The target is a GIY-YIG catalytic domain-containing protein from Alcaligenaceae.

Target sequence: MLVTYIYVYKLNNGCYYVGRTTRPHRRYNQHETGKGSAWTRLHGGAVLVECIPKTVKDEDEADAAENIKTLQLMQRYGWQKVRGGWFCGVDEVQTEKNLRHHGVFDLVAFPPPNPRIR

Starting binder sequence: SILDSMSLAERRRTLAFLIRRFDDEDAIVDFIARLRGGGDEDESDAERRRRAMREMRELFRQLMDYFARNQ

In silico complex, binder last:
Amino acid sequence: MLVTYIYVYKLNNGCYYVGRTTRPHRRYNQHETGKGSAWTRLHGGAVLVECIPKTVKDEDEADAAENIKTLQLMQRYGWQKVRGGWFCGVDEVQTEKNLRHHGVFDLVAFPPPNPRIR
Amino acid sequence: SILDSMSLAERRRTLAFLIRRFDDEDAIVDFIARLRGGGDEDESDAERRRRAMREMRELFRQLMDYFARNQ
Repeated sequence: MLVTYIYVYKLNNGCYYVGRTTRPHRRYNQHETGKGSAWTRLHGGAVLVECIPKTVKDEDEADAAENIKTLQLMQRYGWQKVRGGWFCGVDEVQTEKNLRHHGVFDLVAFPPPNPRIR
Repeated sequence: SILDSMSLAERRRTLAFLIRRFDDEDAIVDFIARLRGGGDEDESDAERRRRAMREMRELFRQLMDYFARNQ
């Protein structure tokens, strides 16, 4: 078992970045010094808004946790506004292709279903 | 595996559920318990919840891999 941190940066323009790290203080410093992701540098104004420890079995489960968070924020804020995990590239056309390749584009591009209590 | 017993429609609904509800531990625990058909009698509630969250993440990974391979 290992502990990984799923972190979320809020950026300018209503944009967000999702990542993970085993060393949250070091990764925060990288974003502060302009050594963060291309998405974070493109939009700027990064403010850490979430950093949650997750206990995972291995790196594959850590990737899954990061990807789940990315897709959830894509549903919430718009898939064009969010990057992270397997969907961390800046280019919107390539991001749509990656979402379609992974079979999840319709899950993040359409309004969420109206939940019903059963 | 649990994935092998799911239809395509069930796989899509499960992925959508996991994306929407992964922050809802009670919903995930209940969902995983139904998939397993029962619990481990010797597990504490805390152990059961931790295991359910781990199994949820693994199921998500399997679904993502499945849809990547079956475009």

Every structure and binding outcome here was computed, and none was measured.

## Trial 1: positions 19 and 60

Taken together, p.Ile19Met+p.Phe60Leu appeared to disfavor predicted binding. The mutations put a more flexible side chain in the binder's first helix and removed an aromatic ring from its third. Neither the starting design nor the variant was placed reliably on the target, so contacts could not explain the loss. The starting design remained the running best.

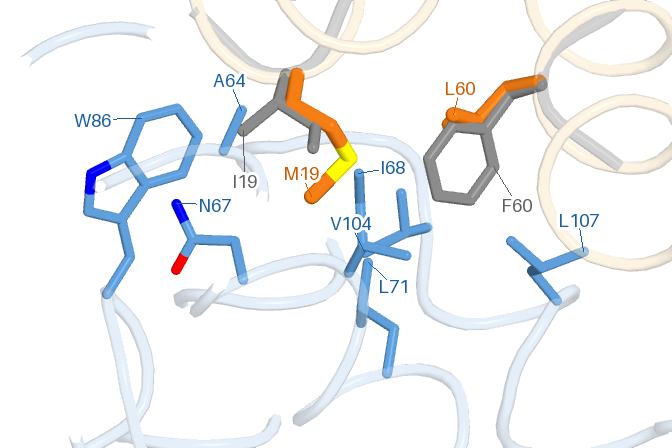
Close-up of p.Ile19Met+p.Phe60Leu, with the old binder laid onto the new pose, old side chains in gray, new ones in orange, and target residues including Ile68, Leu71 and Trp86 in blue. These views use one predicted model apiece and draw its polar contacts as dashes; the text counts only contacts that most of the models share.

## Trial 2: positions 64 and 68

Were p.Met64Lys+p.Ala68Pro made, recognition of the target was expected to deteriorate. Both sites lay in the binder's third helix. Lysine added a charge, and proline, lacking a backbone NH, may have disturbed the helix. The pose remained uncertain, and neither mutation could be singled out.

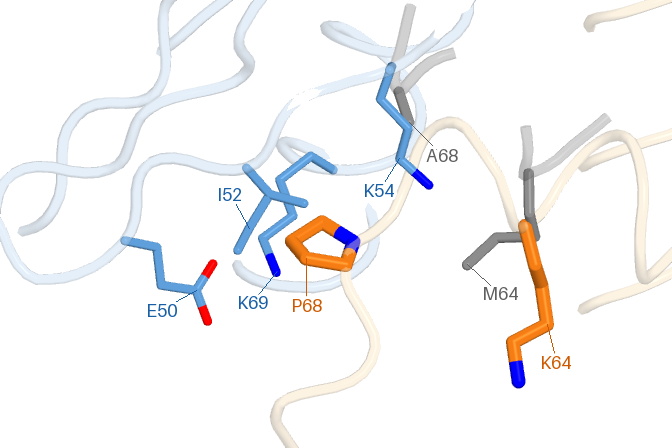
Close-up of p.Met64Lys+p.Ala68Pro with target Glu50, Ile52, Lys54 and Lys69, the old binder laid onto the new pose.

## Trial 3: positions 15 and 57

The predicted outcome of p.Leu15Phe+p.Arg57His for engagement of the target was a loss. The pair enlarged a hydrophobic side chain in the binder's first helix and shortened a polar one in its third. No dependable binding geometry emerged to show why.

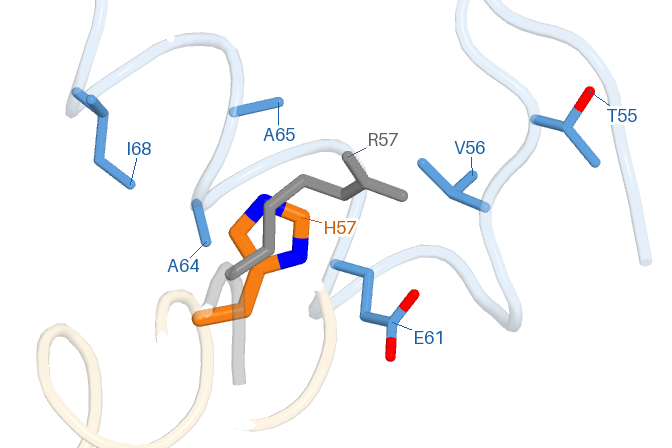
Close-up of p.Arg57His with target Thr55, Val56, Glu61, Ala64, Ala65 and Ile68.

## Trial 4: positions 15 and 23

As a pair, p.Leu15Phe+p.Asp23Asn appeared to disfavor modelled binding. This time the bulkier residue 15 accompanied removal of a negative charge from a binder loop. Phe15 had now featured in two losses, but never alone, and there were still no trustworthy contacts to interpret.

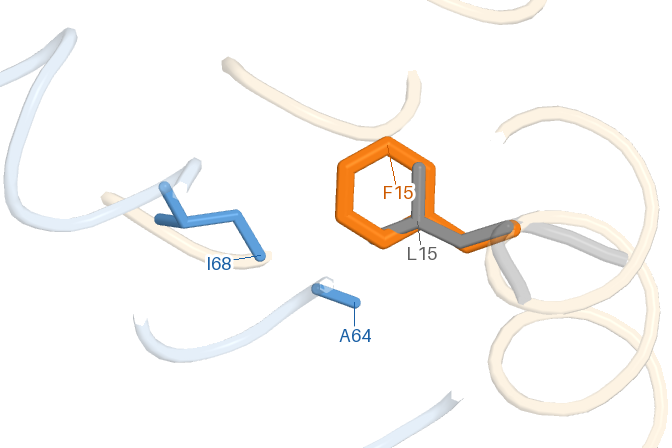
Close-up of p.Leu15Phe with target Ala64 and Ile68, the old binder laid onto the new pose.

## Trial 5: position 64

With p.Met64Ala, recognition of the target was predicted to deteriorate. Alanine generally suits a helix, but it offered much less hydrophobic surface than methionine. The binder's placement stayed unresolved, leaving the cause open.

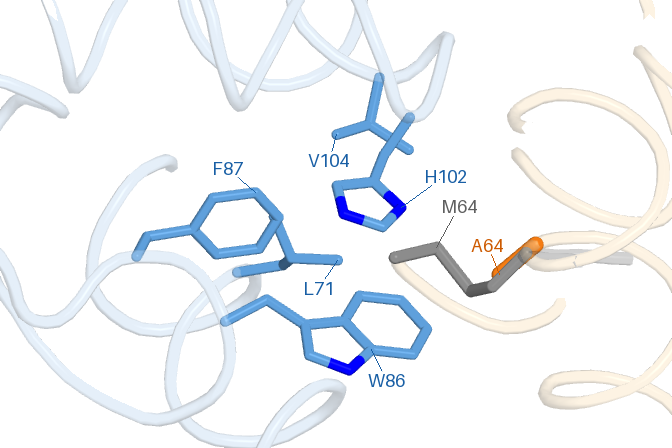
Close-up of p.Met64Ala with target Leu71, Trp86, Phe87, His102 and Val104.

## Trial 6: position 15

The computed outcome of p.Leu15Arg for target engagement was a loss. A hydrophobic residue in the binder's first helix became long and charged. This could have been costly at a buried site, although the uncertain pose could not establish burial. The starting design was still the running best.

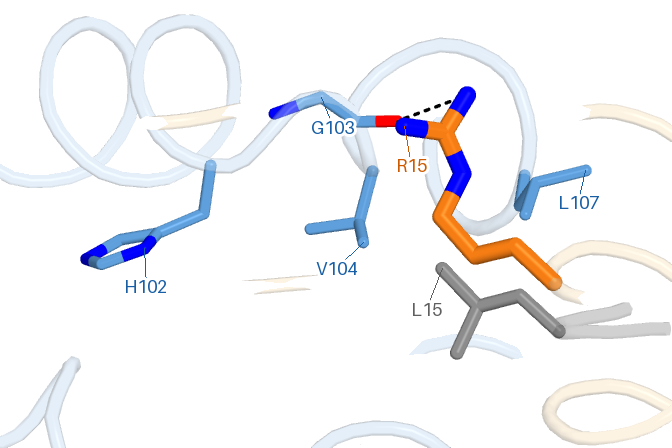
Close-up of p.Leu15Arg with target His102, Gly103, Val104 and Leu107.

## Trial 7: positions 21 and 64

Taken together, p.Arg21Tyr+p.Met64Ala appeared to favor predicted binding. A credible pose emerged, in which binder Tyr21, in the first helix, grazed target Pro115, while binder Ala64 rested against target Trp86.

Since p.Met64Ala alone had lost ground, Tyr21 made the difference in that background, though whether it needed Ala64 went untested. Its faint contact did little to explain the gain. Both mutations were carried forward in the new running best.

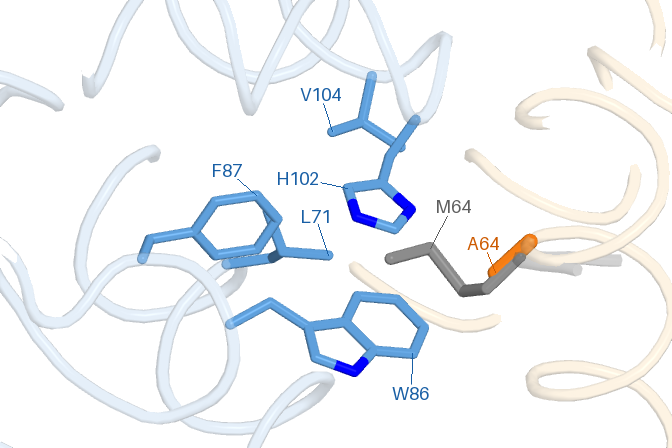
Close-up of p.Met64Ala with target Leu71, Trp86, Phe87, His102 and Val104.

## Trial 8: positions 15 and 19

Were p.Leu15Ile+p.Ile19Phe made, recognition of the target was expected to deteriorate sharply. In the running best, binder Leu15 lay against target Val104 and Leu107, and binder Ile19 against target Leu71 and Gln75. The variant no longer docked convincingly.

Both replacements were hydrophobic, which suggested that this face of the first helix also depended on shape. Isoleucine branches closer to the backbone than leucine, and phenylalanine needs more room than isoleucine. Either change could have spoiled the fit.

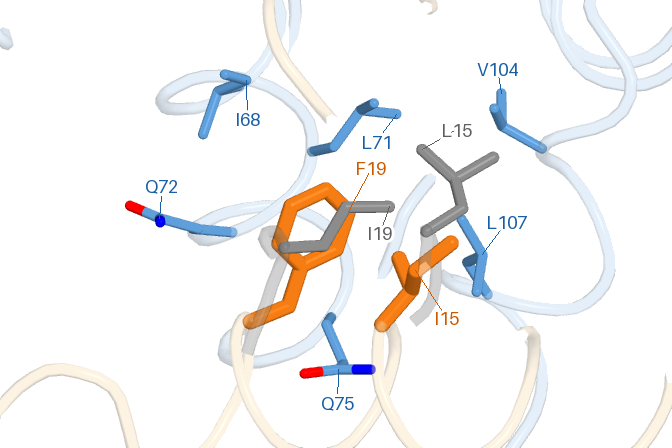
Close-up of p.Leu15Ile+p.Ile19Phe with target Ile68, Leu71, Gln72, Gln75, Val104 and Leu107.

## Trial 9: positions 15 and 22

The predicted outcome of p.Leu15Val+p.Phe22Leu for engagement of the target was a large loss. Binder Leu15 had reached target Val104 and Leu107, while Phe22, in a binder loop, had nestled among target Lys54, Ile68, Lys69 and Gln72. With both side chains made smaller, the pose became unreliable. Lost hydrophobic contact was a plausible cause, but this trial could not apportion it.

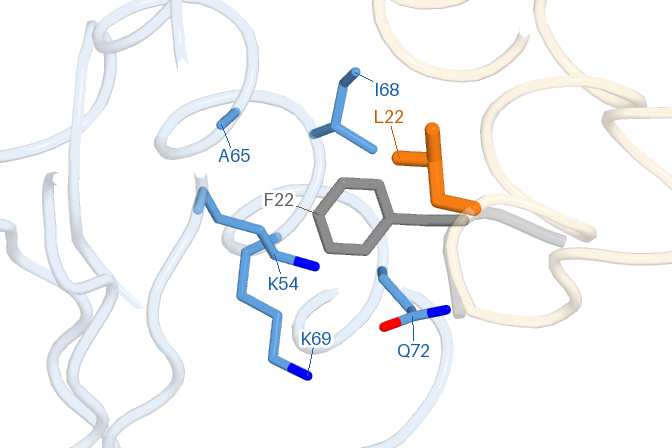
Close-up of p.Phe22Leu with target Lys54, Ala65, Ile68, Lys69 and Gln72, the variant laid onto the earlier design's pose.

## Trial 10: position 57

Taken on its own, p.Arg57Tyr appeared to favor predicted binding strongly. Arg57, in the binder's third helix, had hydrogen-bonded to the backbone of target Thr55 and touched target Ala65. Tyr57 gave up that bond and settled against target Val56, Glu61, Ala65 and Ile68. Elsewhere, binder Ala16 gained contact with target Pro115, and binder Gln71 lost contact with target His101.

A broad, rigid ring probably covered this largely nonpolar patch better than a flexible, charged chain, repaying the lost hydrogen bond. The mutation joined the running best.

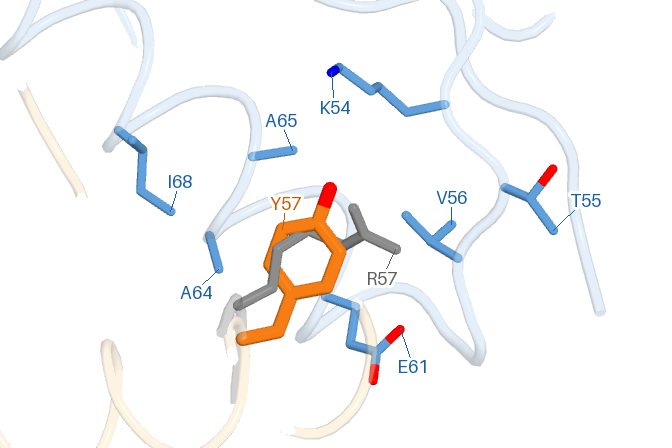
Close-up of p.Arg57Tyr with target residues including Thr55, Val56, Glu61, Ala65 and Ile68.

## Trial 11: position 23

With p.Asp23Asn, recognition of the target was predicted to continue essentially unaltered. Binder Asp23 had formed a salt bridge with target Lys69 while sitting near the like charge of target Glu50. Neutral Asn23 hydrogen-bonded to that lysine instead. Relief of repulsion may have offset the lost salt bridge. The running best kept Asp23.

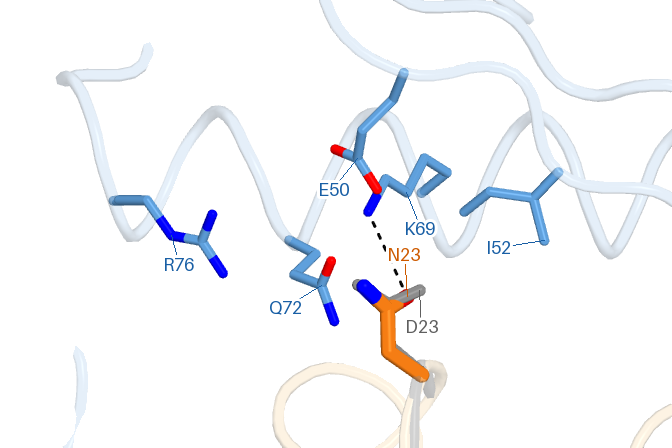
Close-up of p.Asp23Asn with target Glu50, Ile52, Lys69, Gln72 and Arg76.

## Trial 12: position 34

The computed outcome of p.Arg34Asn for target engagement was no appreciable change. Arg34, in the binder's second helix, had only brushed target Ile117, and Asn34 made no lasting contact. Binder Phe17 and Phe31 also lost touch with target Ile117, as did binder Ala16 with target Pro115. These contacts with the target's C-terminal tail therefore seemed to contribute little. The mutation was not kept.

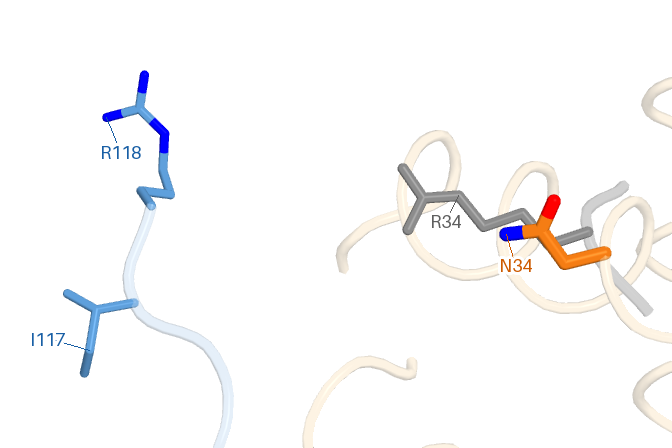
Close-up of p.Arg34Asn with target Ile117 and Arg118.

## Trial 13: position 22

By itself, p.Phe22Tyr appeared to be binding-neutral in the prediction. Binder Phe22 had contacted target Lys54, Ala65, Ile68 and Lys69. Tyr22 kept all but Lys69, and binder Asp23 gained a salt bridge with target Arg76. The retained ring probably did most of the work, with the hydroxyl bringing no net benefit. The running best kept Phe22.

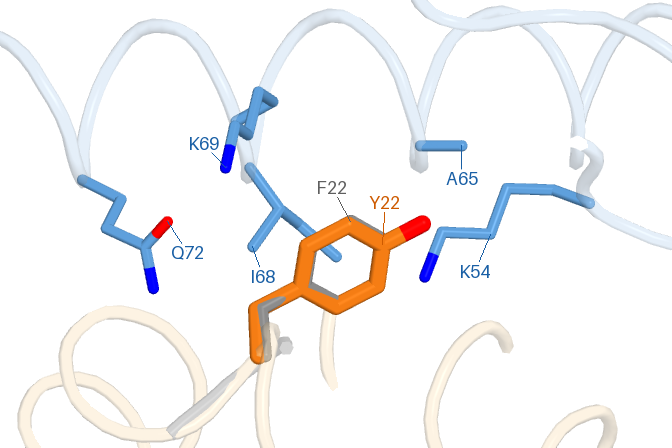
Close-up of p.Phe22Tyr with target Lys54, Ala65, Ile68, Lys69 and Gln72.

## Trial 14: positions 60 and 67

Were p.Phe60Leu+p.Phe67Lys made, recognition of the target was expected to deteriorate markedly. Binder Phe60 had spanned target Ala64, Ile68, Leu71 and Trp86, whereas Leu60 reached only Ile68. Farther along the third helix, binder Phe67 had lain against target Gly103, and Lys67 merely skimmed target His102. Binder Tyr57 also lost its contact with target Ile68.

Underfilling the hydrophobic site around residue 60 was a likely cause, but the new charge at 67 could also have contributed. Neither mutation was kept.

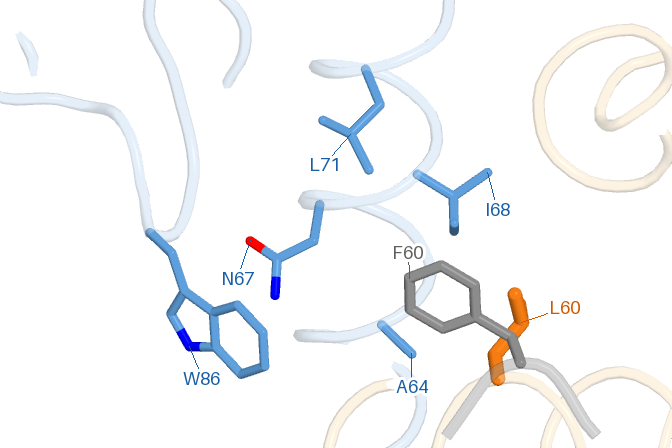
Close-up of p.Phe60Leu with target Ala64, Asn67, Ile68, Leu71 and Trp86.

## Trial 15: position 22

The predicted outcome of p.Phe22Leu for engagement of the target was a large loss. Binder Leu22 still touched target Ile68 and Lys69 but no longer reached Lys54 or Ala65, as phenylalanine had. Since tyrosine had kept those contacts and was tolerated, the site seemed to need the reach and flat face of an aromatic ring. This mutation might also have sufficed to cause the loss in trial 9. The running best was unchanged.

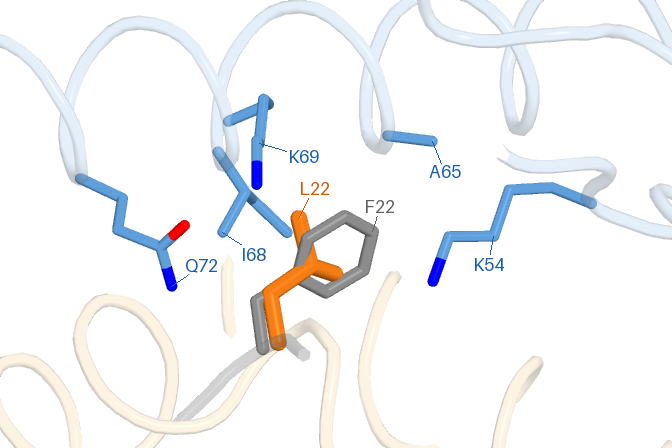
Close-up of p.Phe22Leu with target Lys54, Ala65, Ile68, Lys69 and Gln72.

## Trial 16: position 67

Taken on its own, p.Phe67Leu appeared to leave modelled binding about the same. Binder Leu67 lay against target Gly103 as phenylalanine had, although binder Phe60 lost contact with target Ala64. A ring thus seemed dispensable at 67. Because leucine was still hydrophobic, this did not clear Lys67 of a part in trial 14. The mutation was not kept.

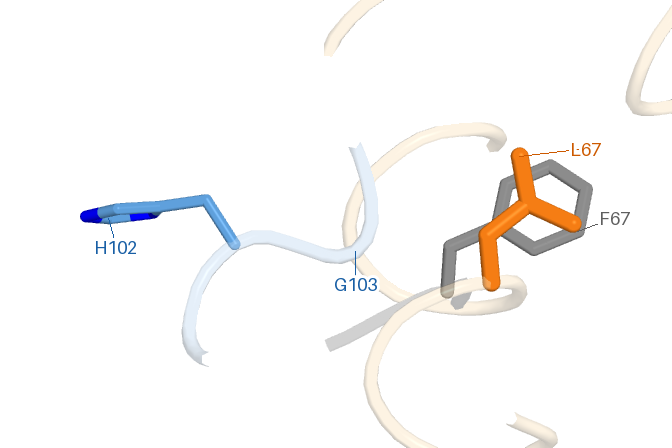
Close-up of p.Phe67Leu with target His102 and Gly103.

## The resulting design

The overall best came from trial 10 and carried p.Arg21Tyr+p.Arg57Tyr+p.Met64Ala. It had a confidently modelled interface and was predicted to bind far better than the starting design.

Final binder sequence: SILDSMSLAERRRTLAFLIRYFDDEDAIVDFIARLRGGGDEDESDAERRRRAMREMYELFRQLADYFARNQ

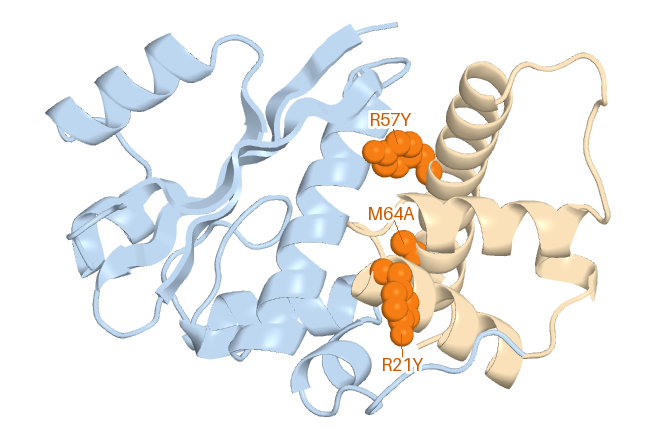
The whole final complex, with the target in pale blue, the binder in pale orange, and side chains that differ from the start as orange spheres.

## What the predictions favored

The predictions favored covering the helical surface around target Ala65, Ile68 and Leu71 with well-fitted hydrophobic side chains. The clearest preferences were for aromatic rings: phenylalanine or tyrosine at binder position 22, and tyrosine at 57. Binder Phe60 extended this cover to target Trp86. Binder Leu15 met target Leu107, and binder Ile19 met target Leu71, Gln72 and Gln75. The case for keeping Phe60 and Ile19 rested on paired mutations. Binder Tyr21 and Ala64 were favored together, though neither made a notable contact in the final model.

Polar contacts complemented this core, including hydrogen bonds from the backbone of binder Ile19 and Arg20 to target Gln72, and a salt bridge between binder Arg54 and target Glu61. Their importance was not tested directly. The binder tolerated asparagine at 23 or 34 and leucine at 67.

The changes to avoid, by these predictions, were shrinking binder residue 22 to leucine, putting arginine at 15, reshaping 15 and 19 together, and giving up the ring at 60 alongside a new charge at 67.